User: A tryptophan sits in a target loop, near a helix rich in acidic residues. That site belongs to TsaE, a tRNA threonylcarbamoyladenosine biosynthesis protein from a Rhodospirillaceae bacterium.

Target sequence: MEFIECRCTLRDAAATAAAAAVLAKLSQPGDIFCLLGDLGAGKTTFARGFLRALAVEEEIPSPTFNLVLTYDTARGTVWHFDLYRLNAPDEVIELDMEDAFADGICLIEWPDRLGPWLPENRIEIRLSDSDDGASGNMGRELLLRAIGTDAERWRTPW

Starting minibinder: SRREEIRKLERAIEGIRDWLRYLEKQLEEAEERGKSEEFLEIARRFIEKAERKYRRLMRELEEELQ

Co-folded model of the target and the binder:
């Protein structure tokens, strides 16, 4: 499977939100962003930065208990999934994935919980700790891996 | 605009067709590997929901073209 990779170093949470803002402004319906990383890696910070860049002004709660929340934006409806609490794959049937994947912009936290139902065409955003001590150990690394037929769109997003 | 709405519908129809192709592939592979009936039923339910979405989008597109 062909893919494109891109990396950047994120000094703090504001940098995470700024990177998300750049990607949000390139997004279009059909884009599926998979947010990867351990608890506290900045996945929710990324999702909020993404939504703020699309002019979502209301409070952006974590969808941990609801599994999904949606936001109407000028670029399309953004579907923010947090699948951390997903217990069985059949629970996902009720989340209207066909609507989200067909004509939404998806932000999916904990996408591995989808197992075989994770689409092949996706943009993976992996957030991990950076060993670069220049900012006093507060840094993060963002690895973007675009997979599928439209991967070239993501070659140099920054 | 009407032209913009048609373009949105066409993209969504393409997206749902891609999702359907993927789901059908998953079901075929699961049958070949002898996956559980529970797994096969989940795949069939996803396919059914995707087919309903496809038909809904096609009706909306037809309405915009009239």
């Amino acid at each position: 499977m062909e893919f494109i990779e891109c990396r950047c170093t994120l000094r703090d949470a504001a940098a995470t939100a700024a990177a998300a803002a750049v990607l949000a402004k390139l997004s279009q319906p059909g884009d599926i962003f998979c947010l990867l990383g351990d608890l506290g890696a900045g996945k929710t910070t990324f999702a909020r930065g993404f939504l703020r860049a699309l002019a979502v002004e209301e409070e952006i709660p974590s969808p941990t208990f609801n599994l999904v929340l949606t936001y109407d934006t000028a670029r399309g409806t953004v579907w923010h999934f947090d699948l951390y609490r997903l217990n069985a794959p059949d629970e996902v049937i009720e989340l209207d994935m066909e609507d989200a994947f067909a004509d939404g912009i998806c932000l999916i936290e904990w996408p591995d919980r989808l197992g075989p139902w994770l689409p092949e065409n996706r943009i993976e955003i992996r957030l991990s700790d950076s060993d670069d001590g220049a900012s006093g150990n507060m840094g993060r690394e963002l690895l973007l891996r675009a997979i599928g037929t439209d991967a070239e769109r993501w070659r140099t997003p920054w | 605009s009407r032209r913009e709405e048609i373009r949105k519908l066409e993209r969504a129809i393409e997206g749902i067709r891609d999702w359907l192709r993927y789901l059908e592939k998953q079901l075929e592979e699961a049958e070949e590997r002898g996956k559980s009936e529970e797994f096969l039923e989940i795949a069939r339910r996803f396919i059914e929901k995707a087919e309903r979405k496809y038909r809904r989008l096609m009706r909306e597109l037809e309405e915009e073209l009239q």

How does the pair fit together?

Advisor: Every structure and binding outcome here is computed, not measured. Two binder helices cover the target's W117 and I93, while basic side chains meet its D96, E98, D99 and D103. Each round swaps binder residues in the reference, the best design so far.

User: Consider F39Y, R45M and K49I. F39 rests on target P116 and W117, and R45 on I93; K49 pairs with D96 and E98 and hydrogen-bonds to I93's backbone. Does predicted binding rise, fall or hold?

Advisor: It falls sharply, leaving no reliable pose. Isoleucine cannot make K49's polar contacts, which may contribute.

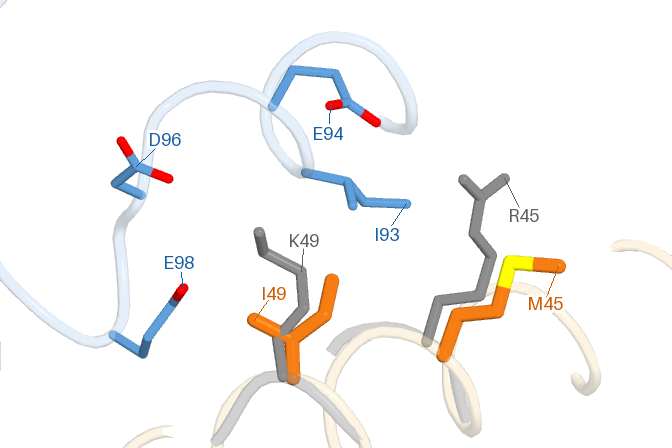
K49I and R45M overlaid on the earlier pose near I93, D96 and E98, with old side chains gray, new ones orange and target residues blue. Here and below, any dashes link polar atoms that lie close in one sampled model; the discussion ignores those that don't recur across predictions.

User: Tell me whether R11S, R45K and K53Q gain or lose affinity. R11 grazes target A102, R45 lies on I93, and K53 pairs with D99 and D103.

Advisor: They lose a great deal of predicted affinity, and the placement is uncertain. Neutral glutamine probably suits those acids less than lysine does.

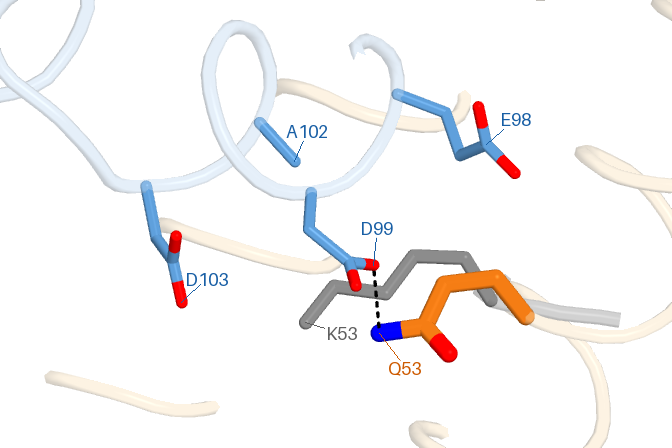
K53Q beside target E98, D99 and D103.

User: Would A12V with I42V make a stronger or weaker candidate? A12 touches target D103; I42 touches D90, I93 and W117.

Advisor: Much weaker, the prediction suggests. V12 keeps D103, and V42 trades D90 for P89. Such small changes don't explain the drop.

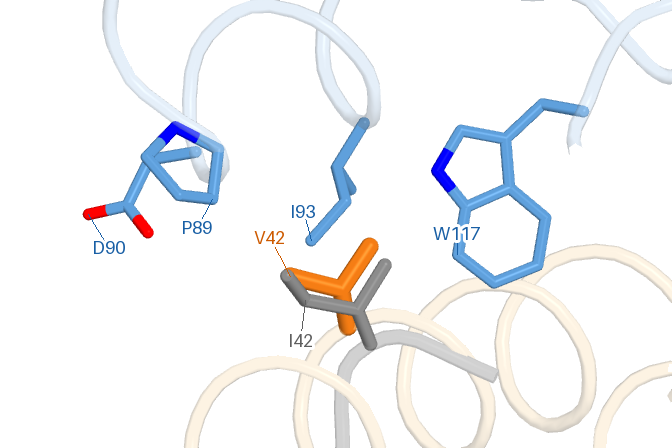
I42V among target P89, D90, I93 and W117.

User: Would binding be better or worse after R11E and R56E? R11 skims target A102, and R56 forms a salt bridge with D99.

Advisor: Far worse, as modelled. E56 loses steady contact, and K53's bridge to D103 also goes. Added negative charge likely repels this acidic surface.

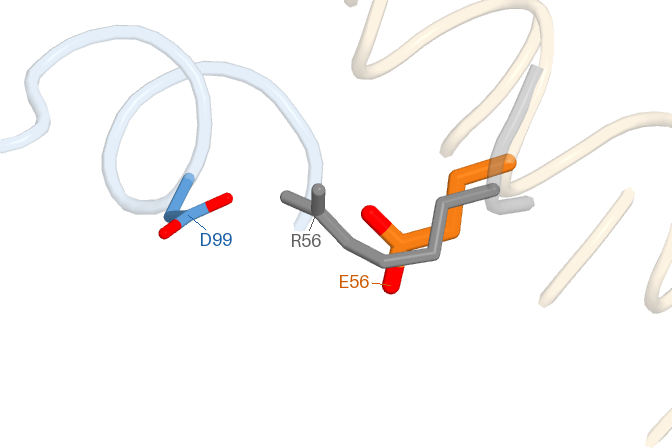
R56E near target D99.

User: Do W19R, F39V and L57Q leave affinity intact? W19 lies against target E98, F101, W117 and P119, F39 against P116 and W117, and L57 brushes D103.

Advisor: No, computed affinity plunges, with no dependable pose. Removing two aromatic side chains plausibly strips the hydrophobic cover from W117.

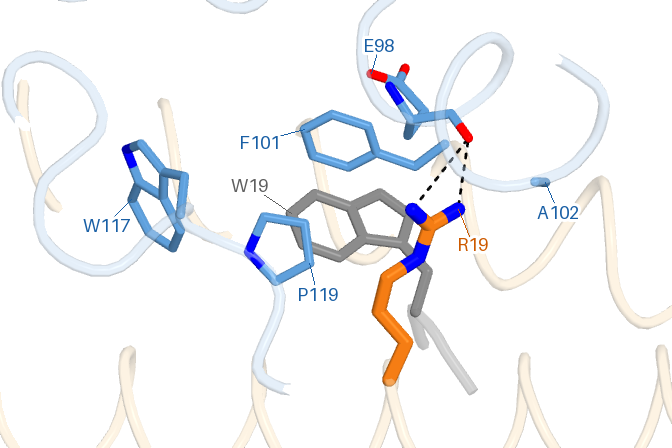
W19R amid target F101, W117 and P119.

User: For K49R with K53Y, which way does binding move? The lysines pair with target D96, E98, D99 and D103.

Advisor: Steeply downward in the prediction, without a trustworthy pose. Arginine keeps the charge but changes the geometry, and tyrosine drops the charge; either could matter.

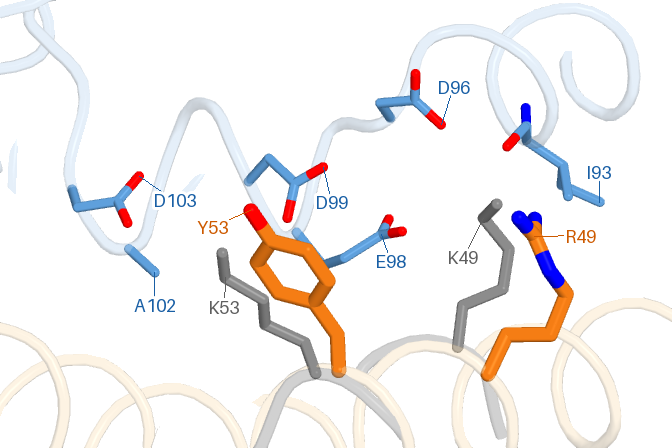
K49R and K53Y overlaid on the earlier pose by target D96, E98, D99 and D103.

User: Consider A12L, E31I and K49G. A12 meets target D103, E31 has no steady partner, and K49 holds I93, D96 and E98. What happens to binding?

Advisor: It is predicted to fall, and the pose shifts. L12 reaches D150, G49 only grazes E98 and A102, and binder I16 leaves both. Losing the lysine's anchoring may let the binder slide.

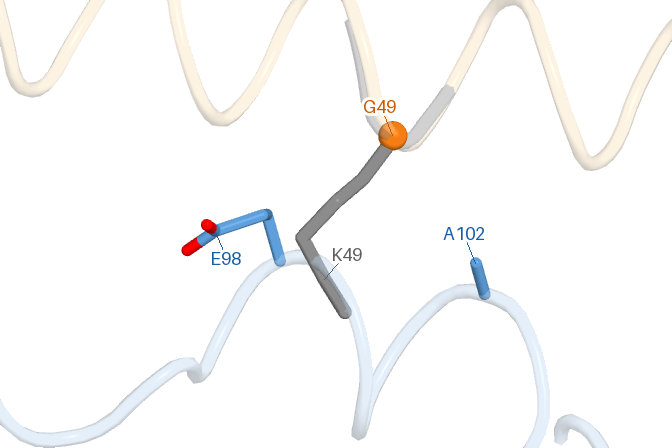
K49G near target E98 and A102, with the old binder overlaid on the new pose.

User: Do R11H and Q26I gain or lose affinity? R11 just reaches target A102, and Q26 skims P116 and W117.

Advisor: They gain predicted affinity, making this the reference. H11 hydrogen-bonds to the backbone of target P29, and I26 settles against P116 and W117. Isoleucine seems suited to those nonpolar rings, though either swap could be responsible.

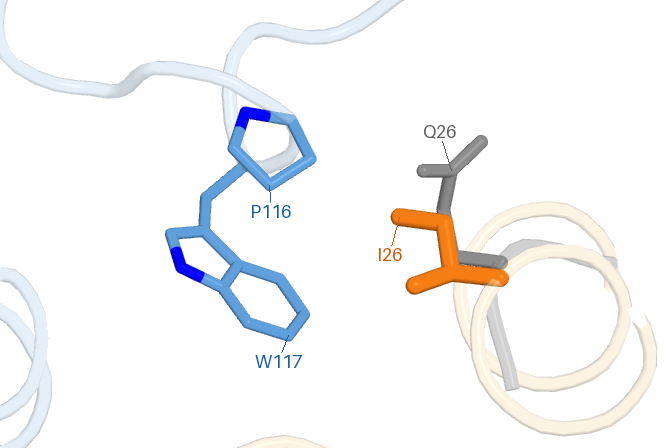
Q26I beside target P116 and W117.

User: Would L23E with A43D be stronger or weaker? Both original residues contact target W117.

Advisor: Far weaker, it seems, with no convincing predicted pose. Burying two carboxylates against a tryptophan is probably costly.

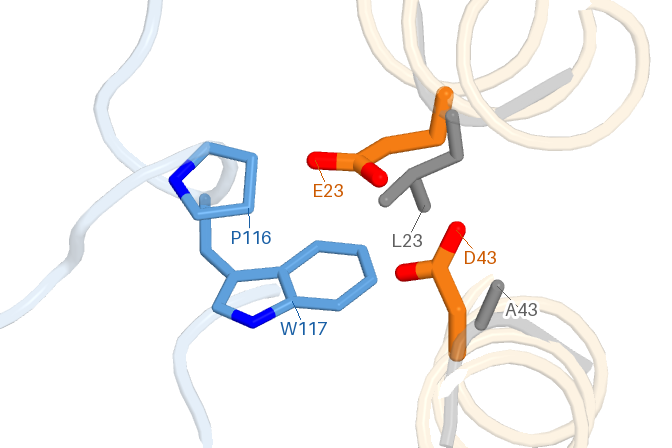
L23E and A43D overlaid on the earlier pose at target P116 and W117.

User: Is binding better or worse after A12S, A43I and K49Q? A12 brushes target A102 and D103, A43 touches W117, and K49 bridges D96 and E98.

Advisor: Much worse in the model, which finds no settled arrangement. Lost charge at 49 or crowding at 43 could explain it.

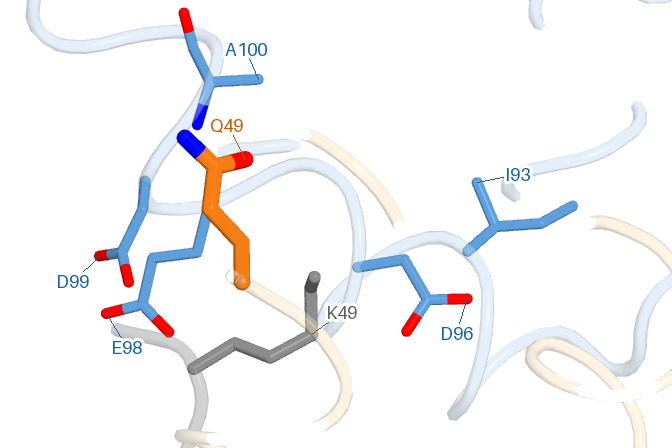
K49Q near target I93, D96 and E98.

User: Does affinity survive A12Y, W19L and I42V? A12 grazes target A102 and D103, W19 contacts F101, W117 and P119, and I42 meets D90, I93 and W117.

Advisor: No, expected affinity drops heavily. Y12 hydrogen-bonds to D99 and V42 adds P89, but L19 touches only E98. Leucine may be too small to replace the tryptophan's broad face.

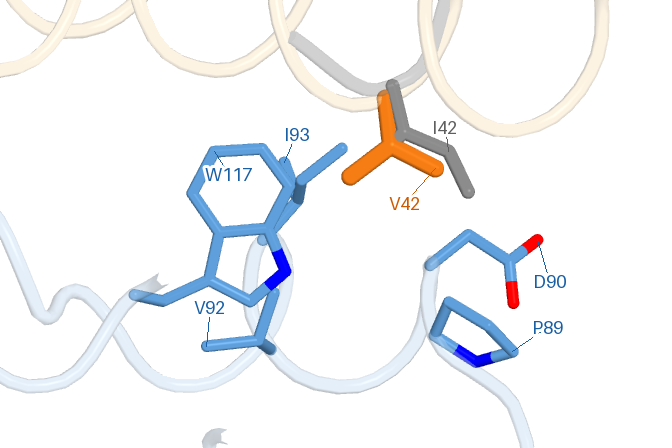
I42V with target P89, D90, I93 and W117.

User: For H11L with R45L, indicate the direction of any change. H11 bonds to target P29's backbone, and R45 leans on I93.

Advisor: Essentially no predicted change, so the reference stays. L11 loses the hydrogen bond, while L45 still contacts I93. Neither original side chain looks essential, unless their effects cancel.

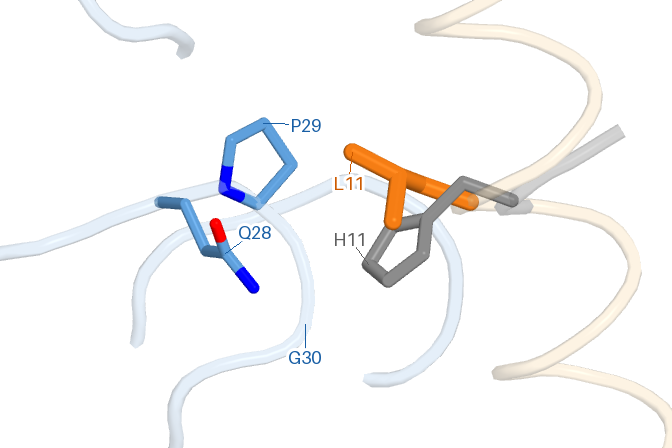
H11L near target Q28, P29 and G30.

User: Consider L23Y and I42M. L23 touches target W117, and I42 touches D90, I93 and W117. Do they raise, lower or preserve binding?

Advisor: They lower predicted binding greatly, and no clear pose emerges. Longer side chains may overcrowd the space around W117.

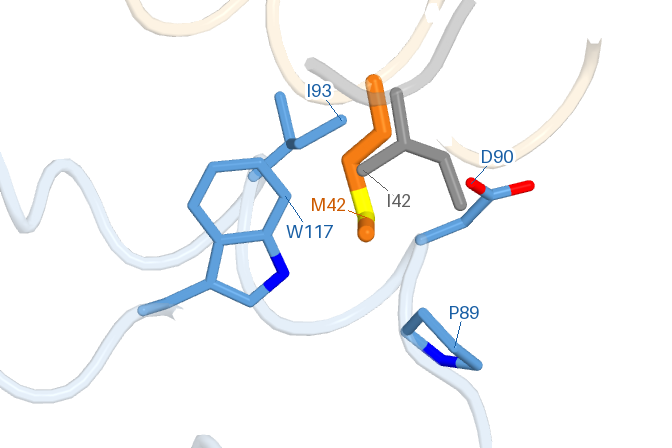
I42M by target D90, I93 and W117.

User: Tell me whether G15K, K35E and I42A gain or lose affinity. G15 and the loop residue K35 lack steady target contacts; I42 meets D90, I93 and W117.

Advisor: They gain in the prediction and become the reference. K15 lies against target G30 and A102 and pairs with D150. E35 stays clear, A42 keeps D90 and W117, and binder W19 now hydrogen-bonds to W117's backbone, although K49 loses its bridge to D96. The lysine's new reach may help, but its effect isn't isolated.

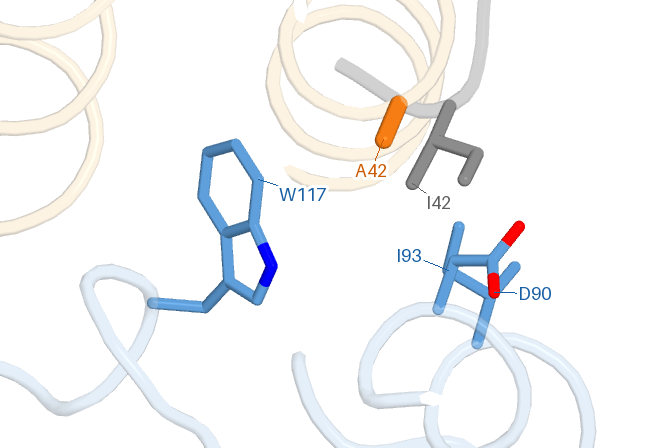
I42A alongside target D90, I93 and W117.

User: Would A12F, Y22R and F46I be stronger or weaker? A12 skims target A102 and D103, Y22 bonds to P116's backbone and touches E120, and F46 covers V92, I93 and W117.

Advisor: Weaker, as computed. F12 reaches target P29, R22 pairs with E120, and I46 adds M97. However, binder W19 loses its hydrogen bond and its P119 contact, and A42 leaves W117. Disturbed central packing may outweigh the additions.

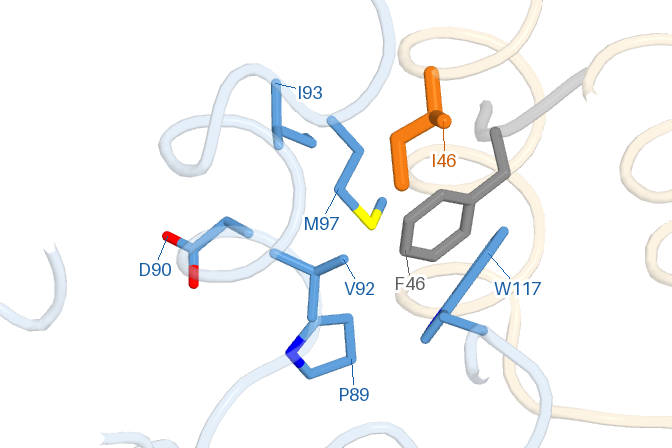
F46I among target V92, I93, M97 and W117.

User: Would binding be better or worse after Y22Q and R45L? Y22 bonds to target P116's backbone and touches E120; R45 contacts I93 and now pairs with E94.

Advisor: Better, by prediction, so both carry forward. Q22 hydrogen-bonds to the backbones of P116, L118 and E120. L45 keeps I93, and binder I26 regains the P116 contact it had lost, while H11 loses its bond to target P29. Since R45L earlier accompanied little change, glutamine's ability to both donate and accept hydrogen bonds is the likelier cause.

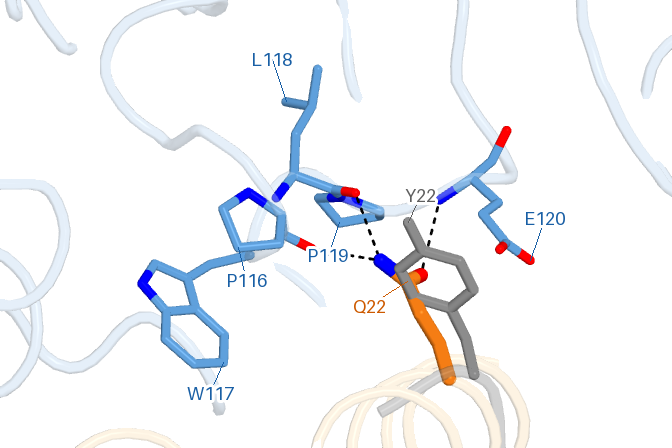
Y22Q against target P116, L118 and E120.

User: Which design is best overall, and what does this target want?

Advisor: That last reference is predicted to bind far better than the start, with a confidently modelled interface. It carries R11H, G15K, Y22Q, Q26I, K35E, I42A and R45L.

Final sequence: SRREEIRKLEHAIEKIRDWLRQLEKILEEAEERGESEEFLEAARLFIEKAERKYRRLMRELEEELQ

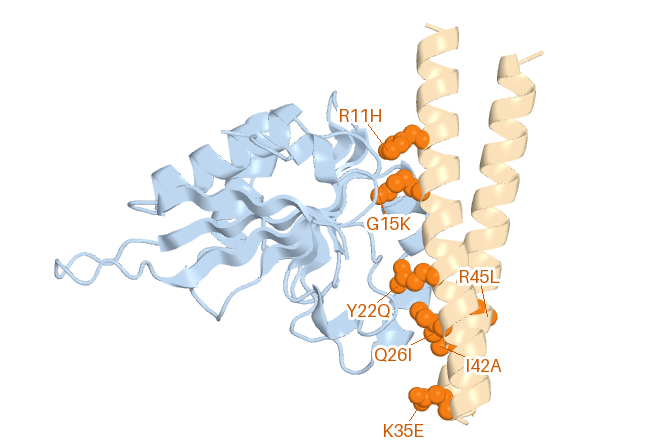
The final complex, with the target pale blue, the binder pale orange and changed side chains as orange spheres.

The predictions favor a snug nonpolar shell around target W117 and I93, built from binder aromatics W19, F39 and F46, aliphatic L23, I26 and L45, and small A42 and A43. At the edges, they favor glutamine at 22 to bond with the loop backbone and lysine at 15 beside target G30 and A102. Positive K49, K53 and R56 complement the target's E98, D99 and D103.

Because the swaps come in groups, individual preferences remain inferences. The predictions argue against acids facing W117 or D99, added bulk at 12, 23 or 43, smaller replacements for those three aromatics, and giving up either lysine at 49 or 53.